# A nanobody against a CopG ribbon-helix-helix protein

The starting design was a nanobody modelled against a ribbon-helix-helix CopG domain-containing protein from the TACK group. It sat across the target's helices and an adjoining loop, using its framework as well as CDR2 and CDR3.

The target sequence: MGSKAVAVRIPMDLFRRIQEISKLRKVDTSELVKRAFMLGLERLMLETAIELYYEGKLRQSEAARMANMTVRDFMAIARERRCC

The starting nanobody: QVQLQESGGGLVQAGGSLRLSCAVSGSIFSINGRGWYRQAPGKQREFVASIGQYGHEYYRDSVKGRFTISRDNAKNTVYLQMNSLKPEDTAVYYCNALVTTRSNPDVRSDYWGQGTQVTVSS

Computed backbone of the complex, before any changes:
Amino acid sequence: MGSKAVAVRIPMDLFRRIQEISKLRKVDTSELVKRAFMLGLERLMLETAIELYYEGKLRQSEAARMANMTVRDFMAIARERRCC
Amino acid sequence: QVQLQESGGGLVQAGGSLRLSCAVSGSIFSINGRGWYRQAPGKQREFVASIGQYGHEYYRDSVKGRFTISRDNAKNTVYLQMNSLKPEDTAVYYCNALVTTRSNPDVRSDYWGQGTQVTVSS
Repeated sequence: MGSKAVAVRIPMDLFRRIQEISKLRKVDTSELVKRAFMLGLERLMLETAIELYYEGKLRQSEAARMANMTVRDFMAIARERRCC
Repeated sequence: QVQLQESGGGLVQAGGSLRLSCAVSGSIFSINGRGWYRQAPGKQREFVASIGQYGHEYYRDSVKGRFTISRDNAKNTVYLQMNSLKPEDTAVYYCNALVTTRSNPDVRSDYWGQGTQVTVSS
């Protein structure tokens, strides 16, 4: 499996907060940033999948795959978060 | 072979707490997601909570604020902390996992535990 480096700028106050957590948990700052990114992306992919599903652009199976979950889990969550 | 084993069920009074555990064992490449379902007598099995591969938590509305899903990836174990229990939470609770095995790393397969009884008395 491959990987790709991505660079972004973040506010200094957020970076200092990450450094504080790094000291408390004894985990590298880069590892904490990676964890936060992966968690945030997981949420974003689910939100996107729900939106596209209700817009009729994705079928249930396609949306569940985008959200990295079973169709069963996806539909249970999507029903409670139906928009409009 | 992948196997899921639930524990931690029992009898508790309304307002009480229980902590369920589910250990996943076998030749595991990754666990893509884990969750809890429940089934009361005469009802369909229903979603309770799940936690994604990277830790995002999802909850049925009726348990939000009362139940907390968590995991210990080093032990391949998922937990359900159930607080402020109500009689309507009485059910058999099933652990579920979406798993990629070492023998089939391109395939994600769905596995279920045998269930653990939770009974909440008034």

Numbering runs sequentially along each chain, not by an antibody scheme. The binder's CDR2 backbone hydrogen-bonded to target E42, while binder Y37, N96, D110 and W112 gathered around target R72. Binder F47, Y58 and L98 covered a largely nonpolar surface that included target L46, M69, A76 and I77. Every structure here, and every gain, loss or lack of change, was estimated by computation rather than measured. Each round was compared with the parent, meaning the best design up to that point.

## Around target R72

We began in CDR3 with N96Q, at a binder asparagine that hydrogen-bonded to target R72. The substitution was predicted to weaken binding. The variant could not be placed reliably on the target, so its contacts were unknown. Glutamine keeps the amide but carries it one carbon farther out, which may have spoiled the bond's geometry.

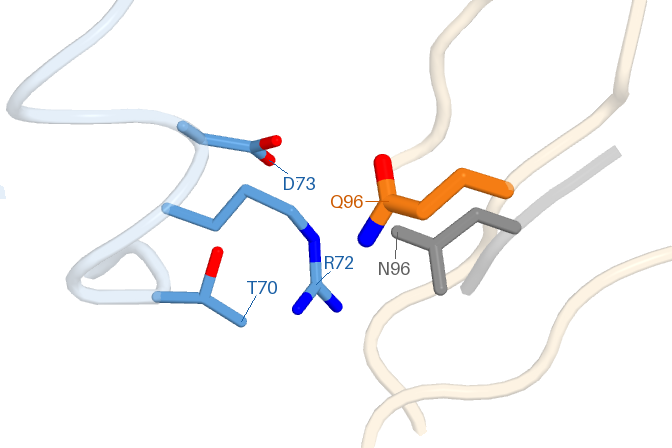
Binder N96Q beside target T70, R72 and D73, with the old side chain in gray, the new one in orange and target residues in blue. Here and below, any dashes link polar atoms that lie close in one sampled model; a bond that most other predictions lack is treated as absent in the text.

Next came D110G, at the CDR3 aspartate that formed a salt bridge with the same target arginine. Predicted affinity fell sharply, and no dependable arrangement of the complex emerged. Glycine offers no charge and loosens the backbone, and either change could have contributed.

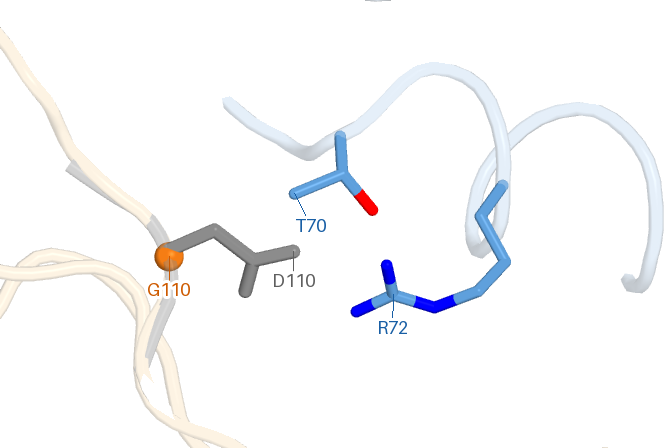
Binder D110G, overlaid on the parent's pose, with target T70 and R72.

## Target E42, D73 and the loop at N68

The substitution G33S added a small hydroxyl side chain in CDR1, where glycine had made no lasting contact with the target. It was predicted to strengthen binding, and the variant became the parent. The serine only grazed target N68, M69 and D73, but its binder neighbour N32 gained a hydrogen bond to target N68. Serine is less flexible than glycine, so it may have steadied the loop in a shape suited to that bond.

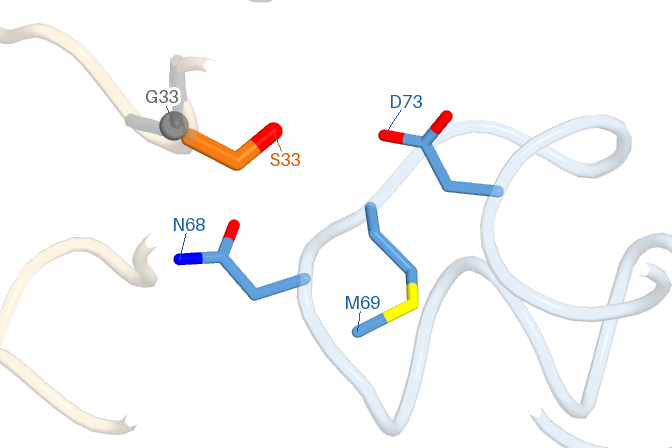
Binder G33S with target N68, M69 and D73.

In CDR2, S50R replaced a serine that lightly brushed target D73 and I77. Predicted affinity stayed about level, and the parent was kept. The arginine lay against target D73 and formed a salt bridge with it, but also came close to the positive charge of target R72. Attraction and repulsion may have roughly cancelled.

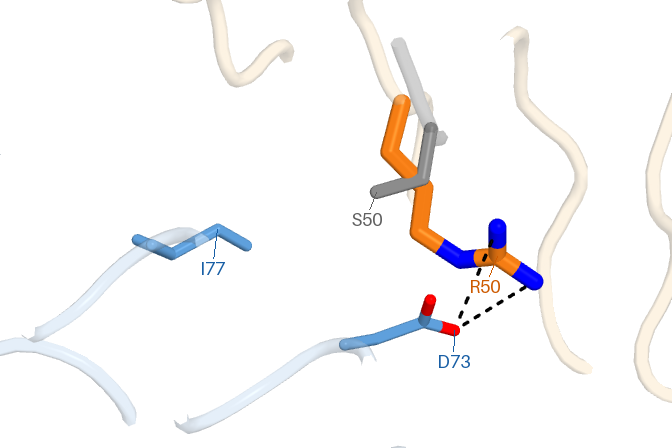
Binder S50R with target D73 and I77.

Two positions along, G52Q put a side chain on a CDR2 glycine that had only skimmed target E42. This was predicted to be harmless but no real help, so it was not carried forward. The glutamine rested against target E42 and M69 and hydrogen-bonded to the backbone of target A67.

Contacts also shifted elsewhere. Binder Y37 traded its hydrogen bond with target R72 for one to the backbone of target D73, binder H56 rearranged its contacts, and binder Y58 came away from target M69. The gains and losses appeared to balance.

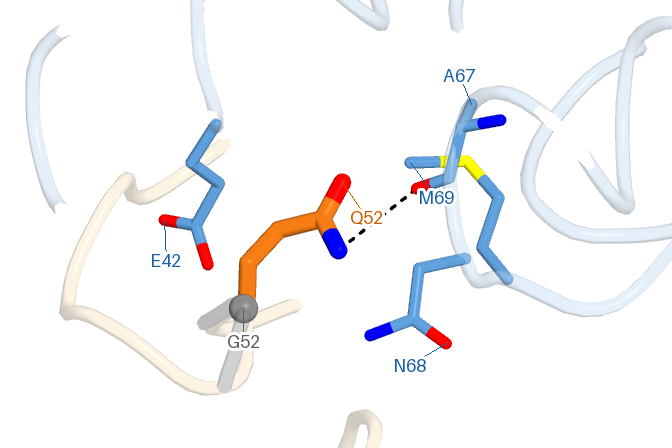
Binder G52Q with target E42, A67, N68 and M69.

Back in CDR1, N32V changed the asparagine that now leaned on target N68 and hydrogen-bonded to it. The variant underperformed badly in silico and had no trustworthy placement. Valine's side chain cannot form hydrogen bonds, so the result fitted the idea that this polar link mattered.

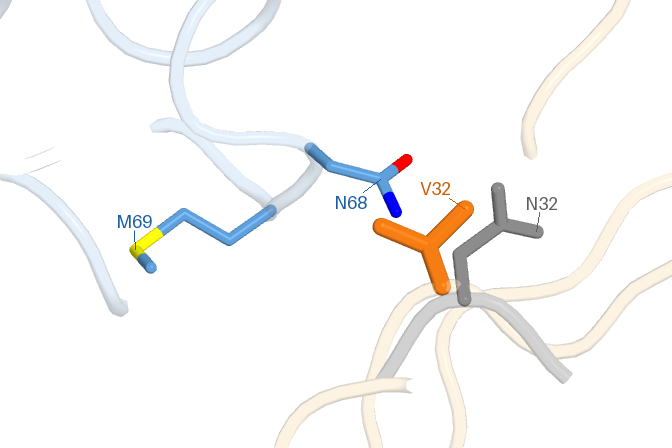
Binder N32V, overlaid on the parent's pose, with target N68 and M69.

The next round tried Q53K. This CDR2 glutamine hydrogen-bonded to target N68 and, through its backbone, to target E42. Binding was predicted to weaken greatly, and the model gave no clear view of the complex. Although lysine might seem attractive near a glutamate, it cannot accept a hydrogen bond as an amide can, and it probably made a poor partner for target N68.

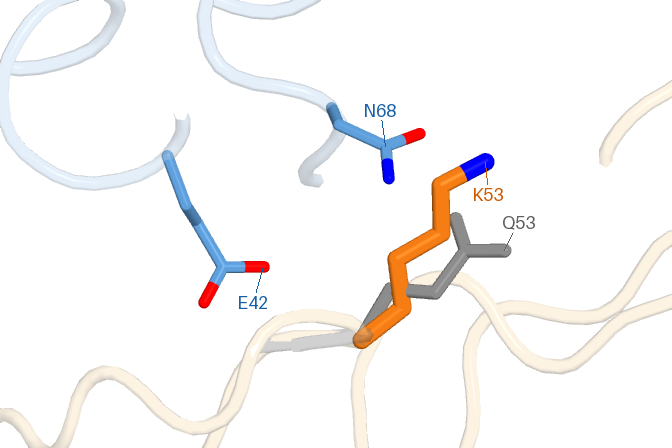
Binder Q53K, overlaid on the parent's pose, with target E42 and N68.

With G52Y we returned to the CDR2 glycine at the fringe of target E42. Predicted affinity dropped steeply, leaving the binder's position uncertain. Since glutamine had been tolerated here, glycine itself was not required. More likely, a flexible chain could fit into a space that a broad, rigid ring could not.

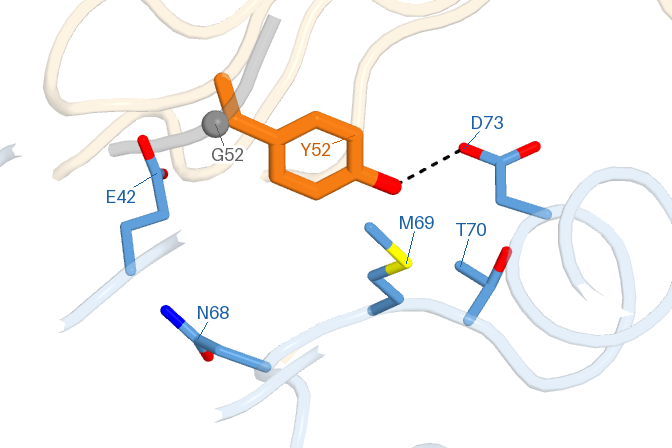
Binder G52Y with target E42, N68, M69, T70 and D73.

In CDR3, R108N replaced an arginine that lay against target N68 and hydrogen-bonded to it, while sitting near the like charge of target R65. The substitution was predicted to be very harmful, and no reliable contacts could be read. Asparagine may have been too short to reach target N68, a loss that would have outweighed any relief from repulsion.

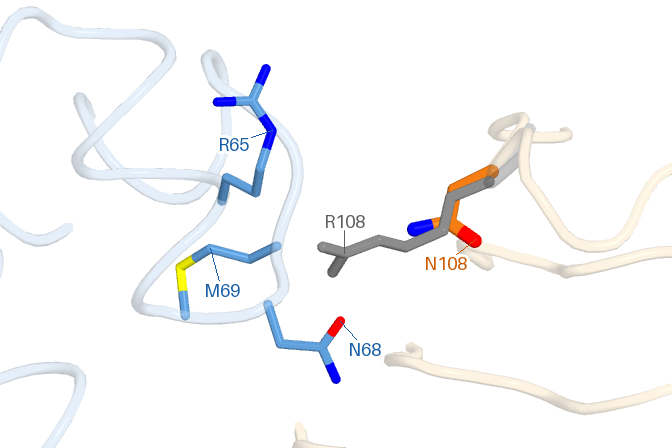
Binder R108N with target R65, N68 and M69.

Then S50D placed an acid at the CDR2 serine that brushed target D73 and I77. This variant fell far below the parent in silico, without a well-defined binding mode. Arginine had fitted here, so size was an unlikely cause. Repulsion between the new carboxylate and target D73 was the more plausible one.

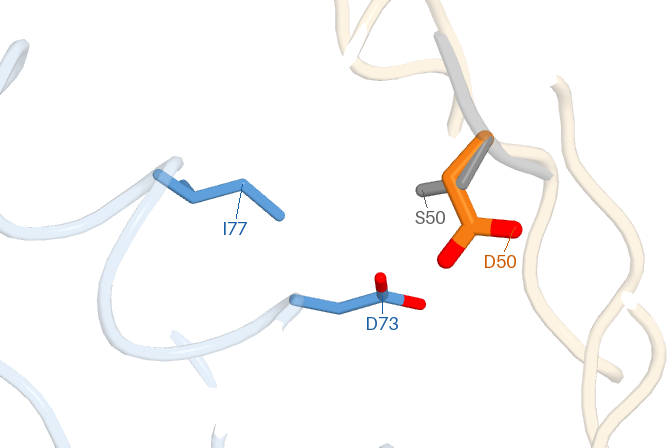
Binder S50D, overlaid on the parent's pose, with target D73 and I77.

The substitution Y54L altered a CDR2 tyrosine that rested on target M38 and E42, with its backbone hydrogen-bonded to that glutamate. A large fall in predicted affinity followed, and the variant could not be positioned with confidence. Leucine is hydrophobic but lacks the ring's reach and flat face, which may have helped hold this turn against the target helix.

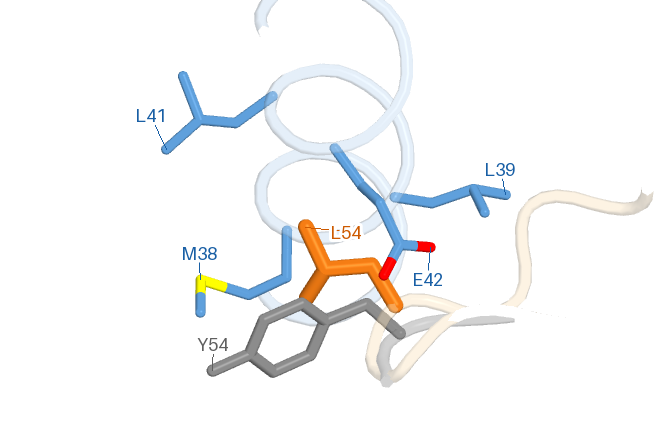
Binder Y54L, overlaid on the parent's pose, with target M38, L39, L41 and E42.

## The outer part of CDR3

Farther out in CDR3, R102S exchanged an arginine with no persistent target contact for a serine. Predicted affinity rose, and the new parent carried both G33S and R102S. The serine made no stable contact either, but binder D106 gained a salt bridge with target R65. Removing a nearby positive charge may have freed that aspartate or let the loop settle differently.

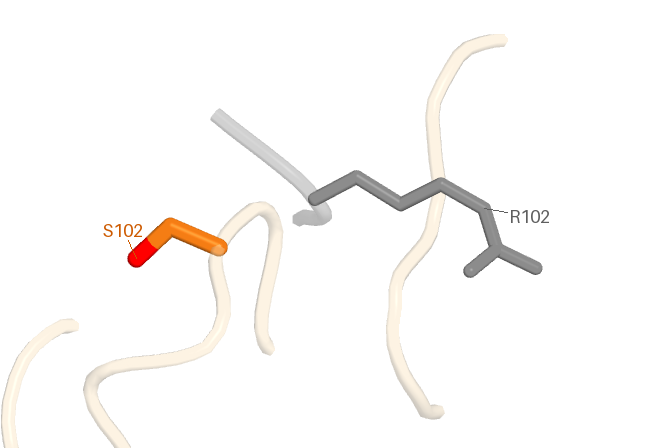
Binder R102S, with no target residue near enough to be drawn.

In the same loop, V99I slightly enlarged another residue that had no regular contact with the target. The computed effect was neutral, and valine stayed. Isoleucine did not engage the target either, so its extra carbon presumably had little to act on.

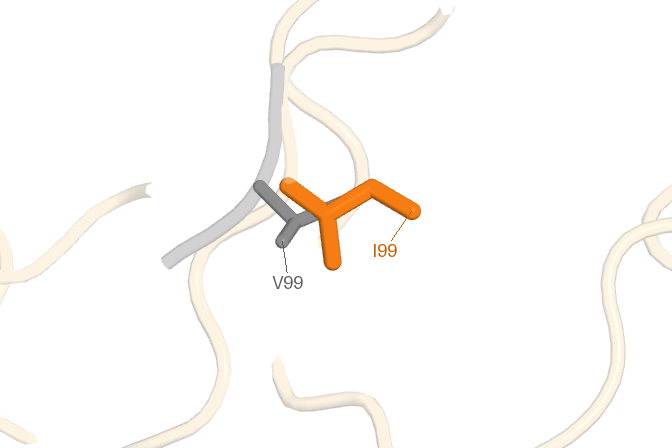
Binder V99I, with no target residue near enough to be drawn.

After that, P105F replaced a CDR3 proline in glancing contact with target R65. It was predicted to weaken binding severely, and no convincing complex was found. So faint a contact hardly explained the loss. Proline restricts the backbone, however, and may have positioned binder D106 next door.

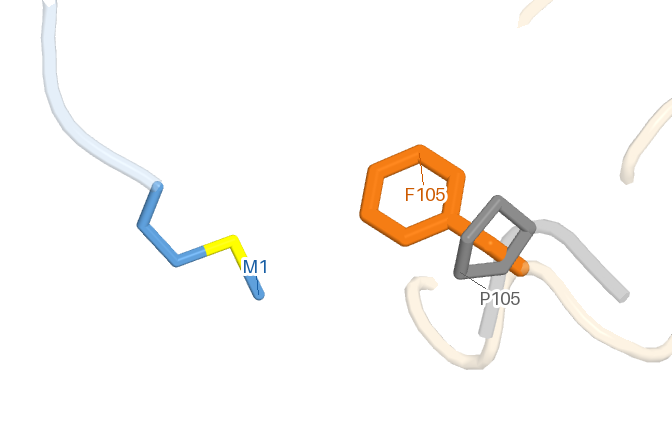
Binder P105F, overlaid on the parent's pose, with target M1.

## Near target R43, R65 and R72

In CDR2, H56E changed a histidine that lay against target E42 and R43, with its backbone hydrogen-bonded to E42. Predicted affinity fell a long way, and the binding geometry was left unresolved. Glutamate might have paired with target R43, but it probably brought negative charge too close to target E42, the anchor for this loop.

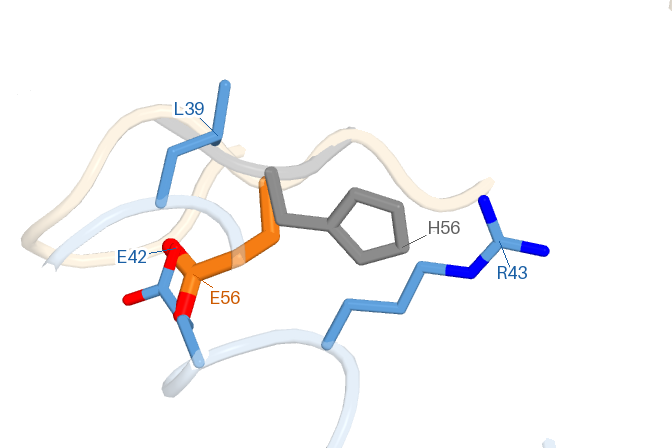
Binder H56E, overlaid on the parent's pose, with target L39, E42 and R43.

The substitution P105R revisited the CDR3 proline that grazed target R65. It was predicted to be highly harmful, again with no credible placement. Repulsion from target R65 was possible, but uncharged phenylalanine had also fared very poorly. Loss of proline's backbone constraint would account for both results.

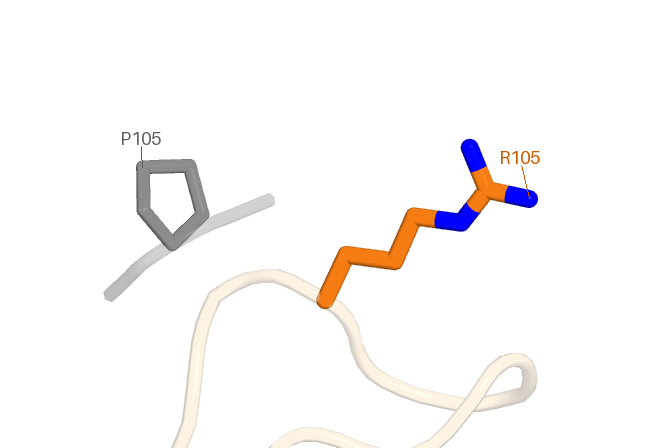
Binder P105R, overlaid on the parent's pose, with no target residue near enough to be drawn.

N96Q was then tried on the current parent, where the binder's asparagine still hydrogen-bonded to target R72. It underperformed in silico, as it had before. This time the contacts could be read: glutamine only skirted target T70, R72 and D73, and the hydrogen bond was gone. That supported the inference that the shorter amide suited this site.

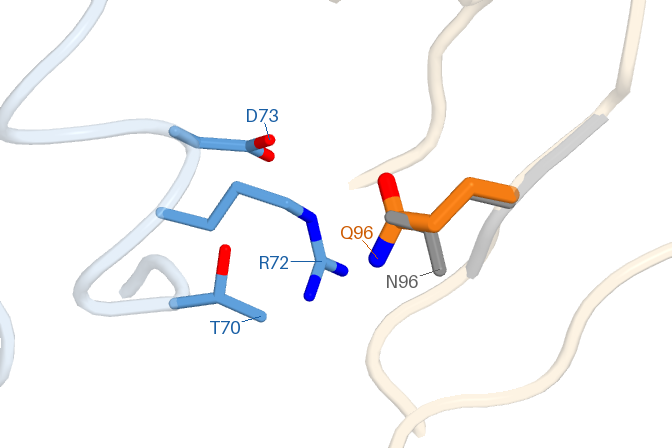
Binder N96Q with target T70, R72 and D73.

With H56A, the CDR2 histidine lying against target E42 and R43 was trimmed to a methyl side chain. The variant outperformed the parent in silico and replaced it. Alanine kept the backbone hydrogen bond and the close fit with target E42, although it no longer reached target R43, and binder Y58 lost contact with target M69.

The contacts alone did not explain the gain. A small, neutral residue may have let the backbone sit comfortably on target E42, without histidine's bulk or glutamate's charge.

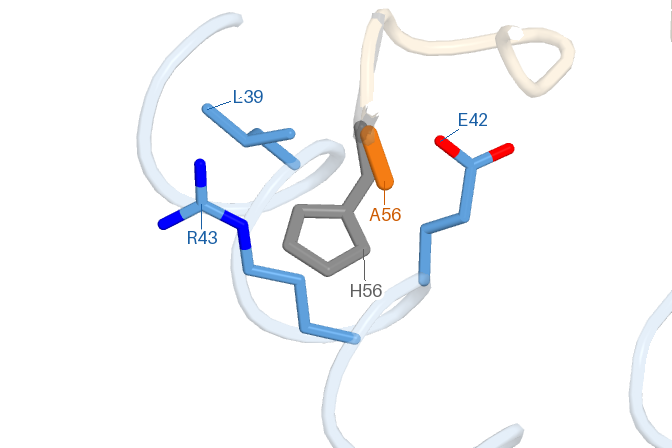
Binder H56A with target L39, E42 and R43.

## The interface as a whole

The best design overall carried G33S, H56A and R102S. It was predicted to bind far more strongly than the starting nanobody, and its interface was modelled with confidence.

The final sequence: QVQLQESGGGLVQAGGSLRLSCAVSGSIFSINSRGWYRQAPGKQREFVASIGQYGAEYYRDSVKGRFTISRDNAKNTVYLQMNSLKPEDTAVYYCNALVTTSSNPDVRSDYWGQGTQVTVSS

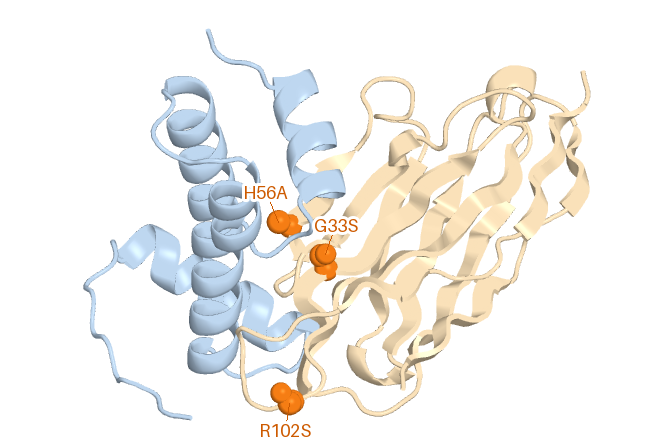
The whole final complex, with the target in pale blue, the binder in pale orange and the side chains that differ from the start as orange spheres.

So what did this target want from a binder? The predictions favored well-matched polar partners. Target R72 was best served by a short amide at binder 96 and an acid at 110, flanked by binder Y37 and W112. Target N68 favored the hydrogen-bonding side chains of binder N32, Q53 and R108. Target E42 took the backbone of binder residues 53 to 56, with an aromatic ring preferred at 54 and a small, neutral side chain at 56. Binder F47, Y58 and L98 supplied nonpolar cover, though no round tested them.

Around that core, the predictions favored serine at binder 33 and 102 and proline at 105, probably for their effects on the loops, with binder D106 paired to target R65. They disfavored acids at binder 50 and 56, beside the target's own acids, as well as a bulky ring at 52 and a longer amide at 96. Extra contacts from longer side chains at binder 50 and 52 brought no predicted benefit, whereas every substitution that was kept installed a small residue.